# Side-chain swaps in a minibinder against duck acyl-CoA-binding protein

The target was acyl-CoA-binding protein from Anas platyrhynchos: MFQAHLLRGTLTLSFFLHQADFDEAAEEVKKLKTRPTDEELKELYGFYKQATVGDINIECPGMLDLKGKAKWEAWNLKKGISKEDAMNAYISKAKTMVEKYGI

The starting design was an 89-residue minibinder: SEEEELEGLSPEERAFIRGVREELEAALASDKEYDPFDSEESIERDFEIIAEMLLKEYGGTPAFKRALEATLERFKRRSLELLRRRRRQ

In silico complex, binder last:
């Protein structure tokens, strides 16, 4: 009980700190001077959705919805990753994009 | 117009075009959320890929090809307009 409460409290504080870094990373990605490759954008999108929603909860879109399918596939690949881990992965990947492409 | 796109097509060709329209309408309806990774270039490329896929799958008459291309051009323009509106918001 006591340790579970402390872990929950610690996780809550960690979530707030990661949320701020996550929000900043998302804003920086919008400012990239050069558009990342489609593969890099898929990785960013997948981690973004896994961090903000959790496991994929929609059906695969129709055959002609190419962007919807690409986004669905990117998110589906992250299924099972915790929201916290996905958030950290997004922050790390976004920082790499900023280093590679500039803002 | 949409009716003009279907002129001169067989019943099978018309059904194919209507199916394409339904799929593209569903795609546009699901694309309401902001997506900072969308670009005009990626939309243009997507519709080129769709055209290649559909003509490879169903190679109808020249009239069919023209109707399909007109349909795809109309939906491409709608997709570009939606992107531009979202970016100005």
């Amino acid at each position: 009980m006591f340790q579970a409460h402390l872990l929950r409290g610690t996780l809550t504080l960690s979530f707030f700190l990661h949320q701020a870094d996550f929000d900043e990373a998302a804003e920086e990605v919008k400012k990239l001077k050069t558009r990342p490759t489609d593969e890099e954008l898929k990785e960013l999108y997948g981690f973004y959705k896994q961090a903000t929603v959790g496991d994929i909860n929609i059906e695969c879109p129709g055959m002609l919805d190419l962007k919807g399918k690409a986004k669905w596939e990117a998110w589906n690949l992250k299924k099972g990753i915790s929201k916290e881990d996905a958030m950290n992965a997004y922050i790390s990947k976004a920082k790499t994009m900023v280093e590679k492409y500039g803002i | 117009s949409e009716e003009e796109e279907l002129e001169g097509l067989s019943p099978e060709e018309r059904a194919f075009i209507r199916g394409v329209r339904e799929e593209l309408e569903a795609a546009l309806a699901s694309d309401k959320e902001y997506d900072p990774f969308d670009s005009e270039e990626s939309i243009e490329r997507d519709f080129e890929i769709i055209a290649e896929m559909l003509l490879k799958e169903y190679g109808g008459t020249p009239a069919f090809k023209r109707a399909l291309e007109a349909t795809l051009e109309r939906f491409k323009r709608r997709s570009l307009e939606l992107l531009r509106r979202r970016r100005r918001q």

The site on the target combined a hydrophobic stretch (Met63, Leu64 and Leu66), a nonpolar patch (Val29, Leu41 and Leu44) and charged residues including Arg35, Asp65, Lys67 and Lys71. The binder's second and third helices lay against the hydrophobic stretch. The loop between them set Phe37 on the patch and paired Asp31 and Asp35 with target Lys71.

Everything said here about structure and binding comes from computed predictions, not measurements. Each candidate was built from, and compared with, the best design up to that point, called the parent sequence.

## E23I

With E23I, in the second helix, the binder was predicted to bind far more weakly. Binder Glu23 had rested against target Leu64, but the candidate could not be placed reliably on the target. Isoleucine might seem a natural partner for leucine, yet it branches close to the backbone and may have fitted less easily than the flexible glutamate.

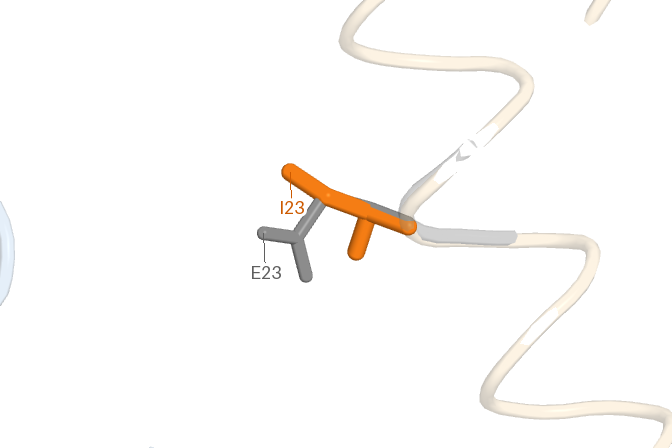
E23I is shown with the old binder overlaid on the new pose, the old side chain gray and the new one orange; target residues, blue in other close-ups, are too distant to appear. Here and below, any dashes link polar atoms that lie close in one sampled model; some don't hold up in repeat predictions, and the text doesn't count them.

## E23F, A27G, S42E and L83R

Combining E23F, A27G, S42E and L83R sent computed binding down sharply. In the parent sequence, Glu23 and Ala27 touched target Leu64 and Asp65, Ser42 hydrogen-bonded to target Lys67, and Leu83 had no lasting partner. No dependable complex emerged for the candidate. Glycine tends to destabilize helices, but the loss could not be assigned to any one swap.

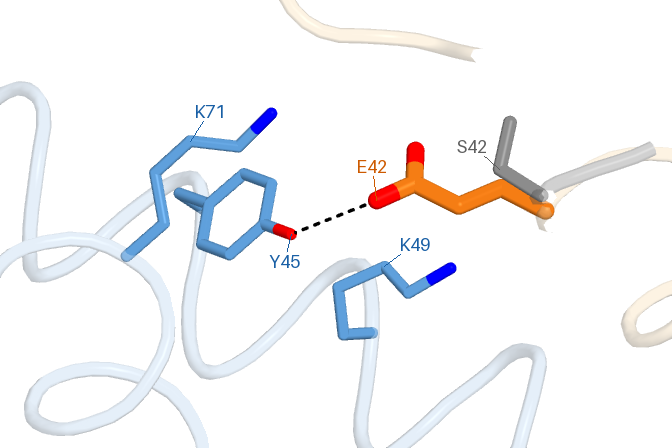
S42E appears with target Tyr45, Lys49 and Lys71, with the old binder superimposed on the new pose.

## E23M

The single swap E23M was predicted to weaken binding. Binder Met23 kept the contact with target Leu64 and also reached Met63. Along the same helix, however, Val20 left target Leu64 and Ser30 lost its hydrogen bond to target Asp65, and new salt bridges elsewhere apparently did not compensate. An unbranched chain seemed easier to accommodate than isoleucine, but Glu23 stayed.

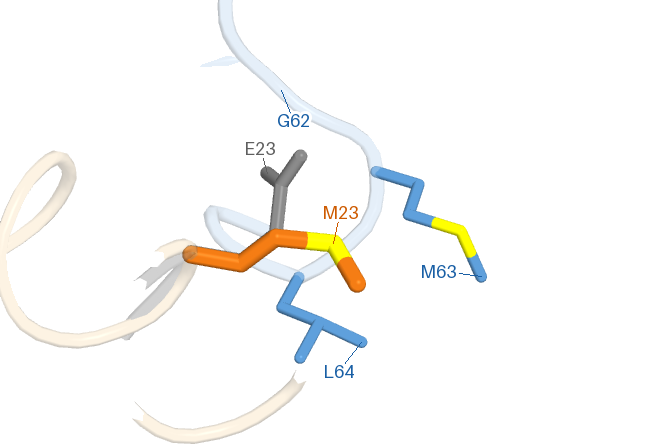
E23M is drawn beside target Gly62, Met63 and Leu64.

## E33D and S42Q

The candidate carrying E33D and S42Q was predicted to bind more tightly and became the parent sequence. Binder Glu33 had grazed target Lys49, whereas Asp33 made no consistent contact. Binder Gln42 gave up serine's hydrogen bond to target Lys67 and only brushed target Arg35 and Asp38. Meanwhile, the binder's own Asp38 gained a salt bridge to target Lys67, and binder Asp46 lost one. These contacts did not clearly explain the gain.

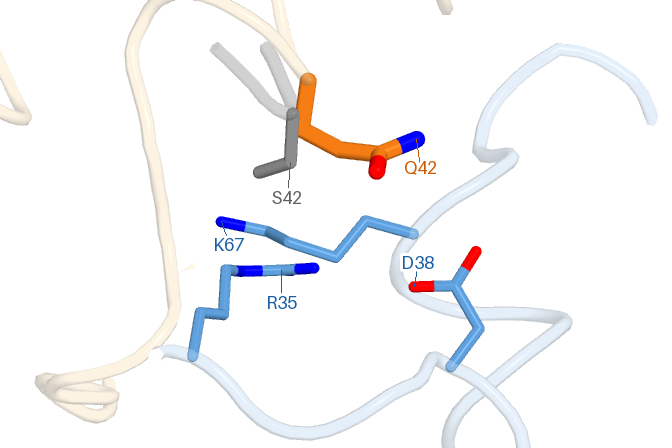
S42Q is shown with target Arg35, Asp38 and Lys67.

## Q42K

After Q42K, the design was less likely to bind, by the model. Binder Lys42 turned glutamine's faint contact with target Asp38 into a salt bridge, and the loop gained polar contacts, though binder Phe37 lost touch with target Pro36. A positive charge may have been unwelcome near target Arg35 and Lys67. A salt bridge has to be judged together with the charges around it.

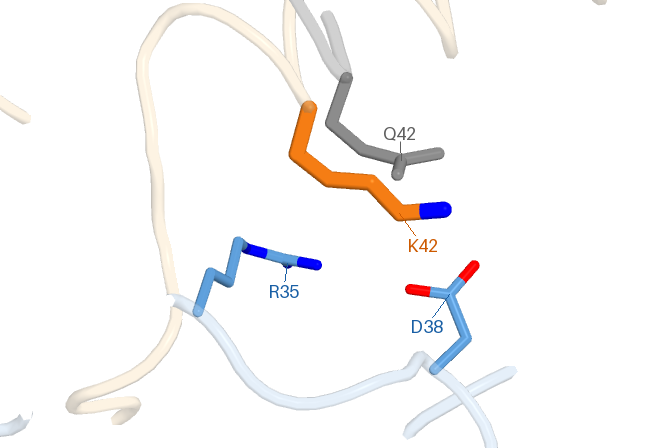
Q42K appears alongside target Arg35 and Asp38.

## E23Y, S30H, D31Y and D46I

With E23Y, S30H, D31Y and D46I, the modelled interface deteriorated severely, leaving no trustworthy arrangement of the two proteins. Binder Glu23 and Asp46 had lain against target Leu64 and Leu66, Ser30 had hydrogen-bonded to target Asp65, and Asp31 had paired with target Lys67. Added bulk and lost negative charge were both plausible causes.

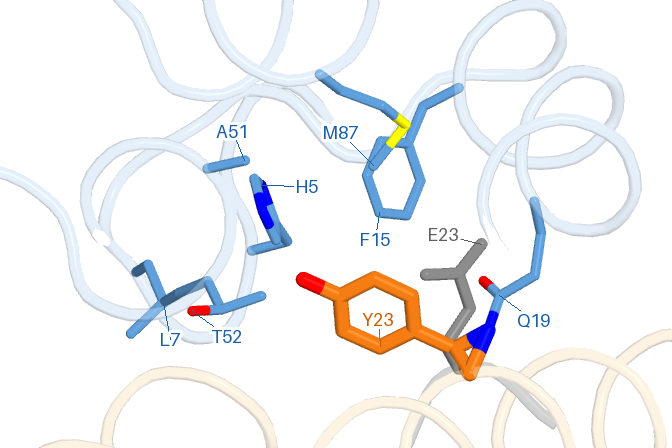
E23Y is shown, with the old binder overlaid on the new pose, among target residues including His5, Leu7, Phe15 and Gln19.

## E23D, A27R, P36Y and I49V

Together, E23D, A27R, P36Y and I49V were predicted to weaken binding greatly. The swaps shortened binder Glu23 and Ile49, which had met target Leu64 and Leu66, and enlarged binder Ala27 and Pro36, which had met target Asp65 and Lys30. That could have opened gaps in some places and crowded others, but the candidate's position was too uncertain to tell.

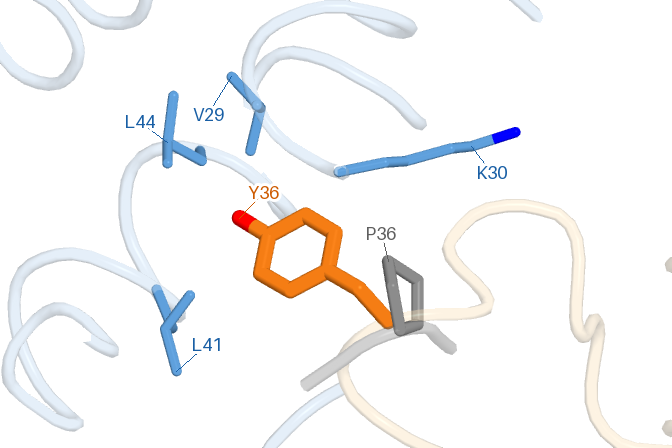
P36Y is drawn with target Val29, Lys30, Leu41 and Leu44.

## D33E

Computed binding went up with D33E, and the swap was carried forward. Where binder Asp33 had lacked a regular partner, the longer glutamate just reached target Tyr45 and Lys49, perhaps bringing its charge usefully closer to the lysine. The new parent sequence differed from the start only by S42Q, so the earlier gain could now be traced to that swap.

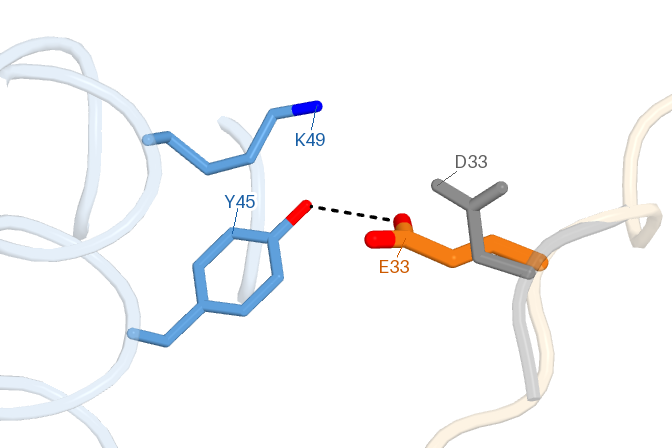
D33E is shown next to target Tyr45 and Lys49.

## A27G, S39D, Q42E and E57I

The candidate with A27G, S39D, Q42E and E57I was much less likely to bind, by the model. Binder Ser39 and Gln42 had only skimmed the target, while Asp39 formed a salt bridge with target Arg35, and Glu42 did so with both Arg35 and Lys67. Binder Ile57 gained a faint contact with target Met63.

Against this, binder Gly27 retained little of alanine's contact with target Asp65, Val20 left target Leu64, and Asp31 lost its bridge to target Lys67. A loosened second helix may have outweighed the new charge pairs, although no swap was isolated.

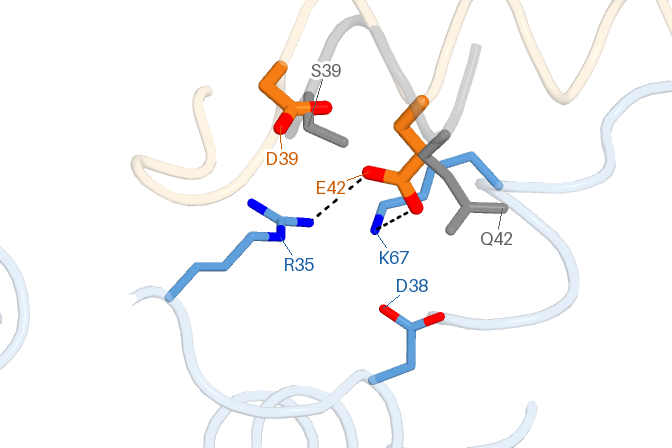
Q42E and S39D appear with target Arg35, Asp38 and Lys67.

## D46F

On its own, D46F made computed binding fall steeply. Binder Asp46, in the third helix, had sat against target Leu66, and with phenylalanine there the model found no convincing fit. The ring may have been too large, or the negative charge may have mattered near target Lys67.

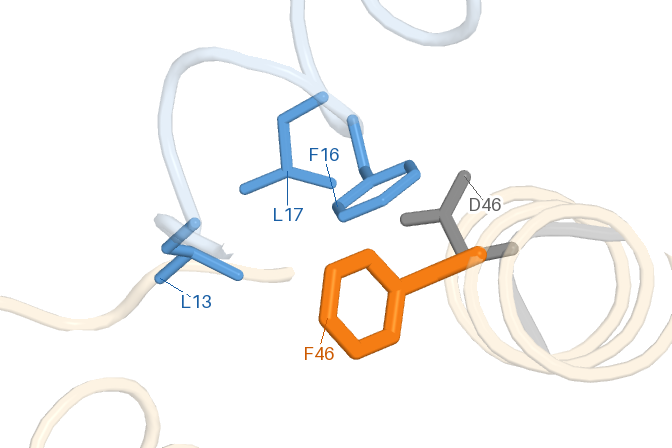
D46F is drawn with target Leu13, Phe16 and Leu17, with the old binder superimposed on the new pose.

## M53I

The swap M53I left predicted binding essentially unchanged, and the parent sequence was kept. Binder Met53 had made only glancing contact with target Met63, and Ile53 made none that persisted, suggesting a peripheral position. Elsewhere, binder Glu33 gained a salt bridge to target Lys49 while binder Val20 lost contact with target Leu64.

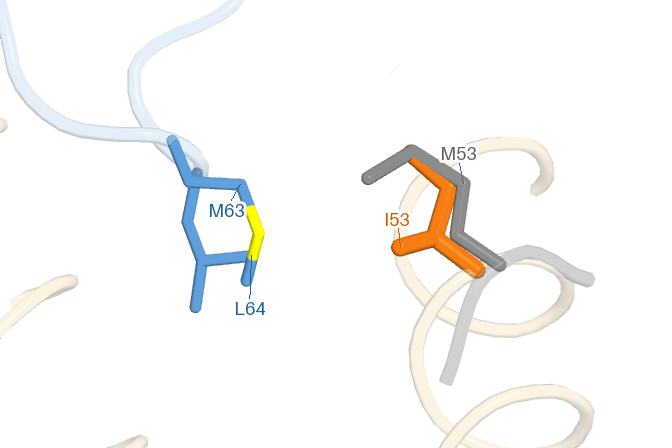
M53I is shown with target Met63 and Leu64.

## D31E, D35H, I50Q and E52K

With D31E, D35H, I50Q and E52K, the candidate was predicted to bind much more weakly, and its placement was unreliable. Binder Asp31 and Asp35 had formed salt bridges with target Lys67 and Lys71, Ile50 had nestled against target Leu64 and Leu66, and Glu52 had no regular partner. Putting a polar amide against leucines was probably costly, as was making the binder more positive, but the effects could not be separated.

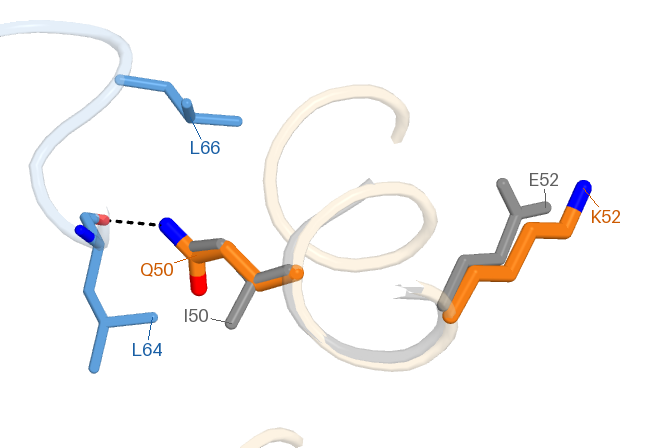
I50Q and E52K appear with target Leu64 and Leu66, with the old binder overlaid on the new pose.

## F16R, D35W, S39D and Q42E

The modelled interface improved with F16R, D35W, S39D and Q42E, and all four entered the parent sequence. Binder Asp35 had engaged only target Lys71. Trp35 gave up that salt bridge but stayed against the lysine and spread onto target Leu44, Tyr45 and Tyr48, a surface well suited to a broad aromatic ring.

Binder Asp39 replaced serine's light touch on target Arg35 with a salt bridge, and binder Glu33 settled against target Tyr45 and paired with Lys49. The marginal contact at binder position 42 moved from target Asp38 to Arg35, while binder position 16 stayed out of the interface. Tryptophan was an appealing explanation, but it was not tested alone. S39D and Q42E had also appeared in a much poorer candidate, which showed why swaps should not be judged solely by their group.

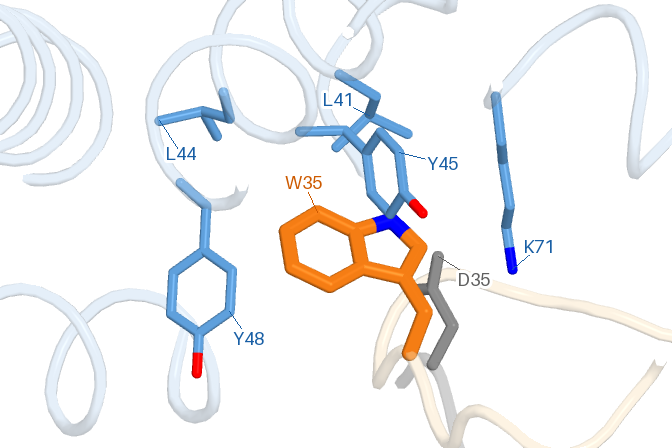
D35W is shown among target Leu41, Leu44, Tyr45, Tyr48 and Lys71.

## W35D, D39S, E42Q and E57K

Computed binding went down with W35D, D39S, E42Q and E57K. Binder Asp35 recovered its bridge to target Lys71 but lacked the ring's wider contacts, and binder Glu33 let go of target Tyr45. Binder Ser39 lost the bridge to target Arg35, although Gln42 hydrogen-bonded to that arginine, and Lys57 grazed target Met63. Because binder Arg16 remained, the result suggested that positions 35, 39 and 42 mattered as a group, with E57K clouding the comparison.

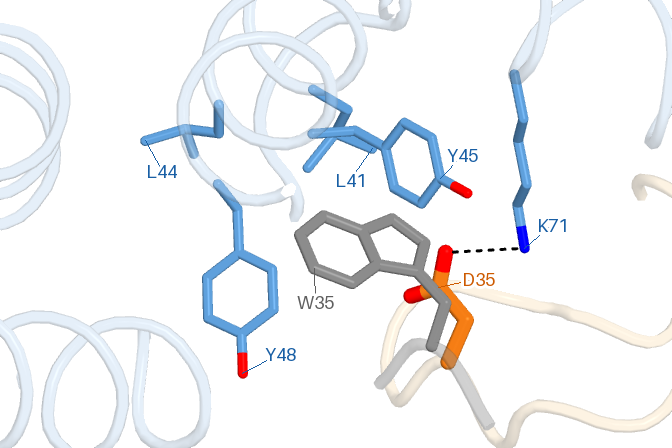
W35D is drawn with target Leu41, Leu44, Tyr45, Tyr48 and Lys71.

## E23F, E33N, W35F and E52K

The swaps E23F, E33N, W35F and E52K made the candidate far less likely to bind, by the model, which could not settle on a complex. They removed the charge that binder Glu33 offered target Lys49, shrank the ring lying on target Tyr45 and Tyr48, and again replaced the glutamate beside target Leu64. Binder Glu52 had made no lasting contact. Whether phenylalanine alone could serve at position 35 remained open.

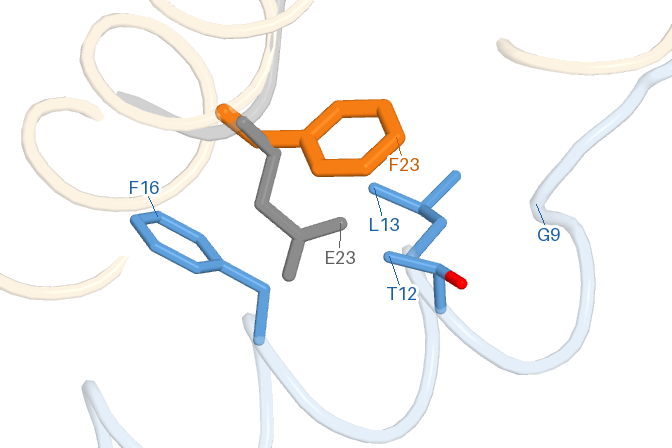
E23F appears with target Gly9, Thr12, Leu13 and Phe16, with the old binder superimposed on the new pose.

## P36D and F37S

The loop swaps P36D and F37S were predicted to weaken binding substantially. Binder Asp36 lost proline's contact with target Lys30. Binder Ser37 kept the backbone hydrogen bond to target Arg35 but could not cover target Val29, Leu32 and Leu41 as phenylalanine had. Nearby, binder Asp31 took the place of Glu33 at target Tyr45. Lost hydrophobic contact and a more flexible loop may both have contributed.

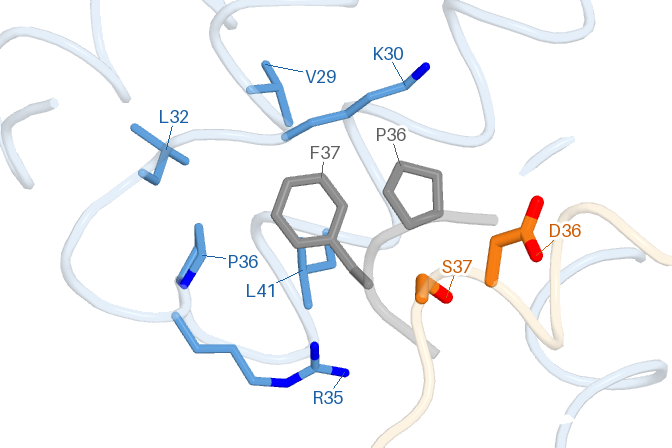
F37S and P36D are shown with target Val29, Lys30, Leu32, Arg35, Pro36 and Leu41.

## The final design and what the predictions favored

The best design overall was the candidate made with F16R, D35W, S39D and Q42E: SEEEELEGLSPEERARIRGVREELEAALASDKEYWPFDDEEEIERDFEIIAEMLLKEYGGTPAFKRALEATLERFKRRSLELLRRRRRQ

It differed from the start by F16R, D35W, S39D and S42E. Its interface was modelled with confidence, and it was predicted to bind far more tightly than the starting design.

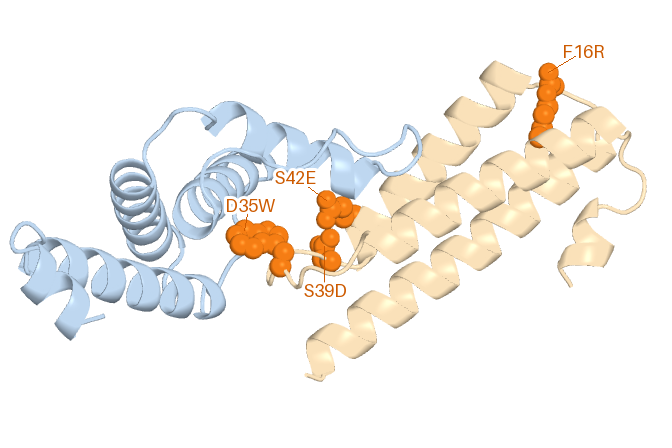
The whole final complex is shown with the target pale blue, the binder pale orange and the side chains that differ from the start as orange spheres.

On the binder's helices, the predictions favored aliphatic side chains (Val20, Leu24, Ile49, Ile50 and Leu54) around target Leu64 and Leu66, with small Ala27 and Ser30 beside target Asp65. In the binder's loop, they favored large aromatic residues on either side of Pro36: Trp35 against target Leu44, Tyr45, Tyr48 and Lys71, and Phe37 against target Val29, Leu32 and Leu41. Around these, acidic binder residues at 31, 33, 38 and 39 met target Arg35, Lys49, Lys67 and Lys71, while binder Arg45 paired with target Asp38.

Single swaps in the binder argued for glutamate over aspartate at 33, and against lysine at 42, phenylalanine at 46 and hydrophobic replacements for Glu23. Grouped swaps warned, less directly, against glycine at 27, a polar residue at 50 and removing Pro36 and Phe37. Overall, the predictions favored an aromatic, acidic loop between helices whose existing contacts were left intact.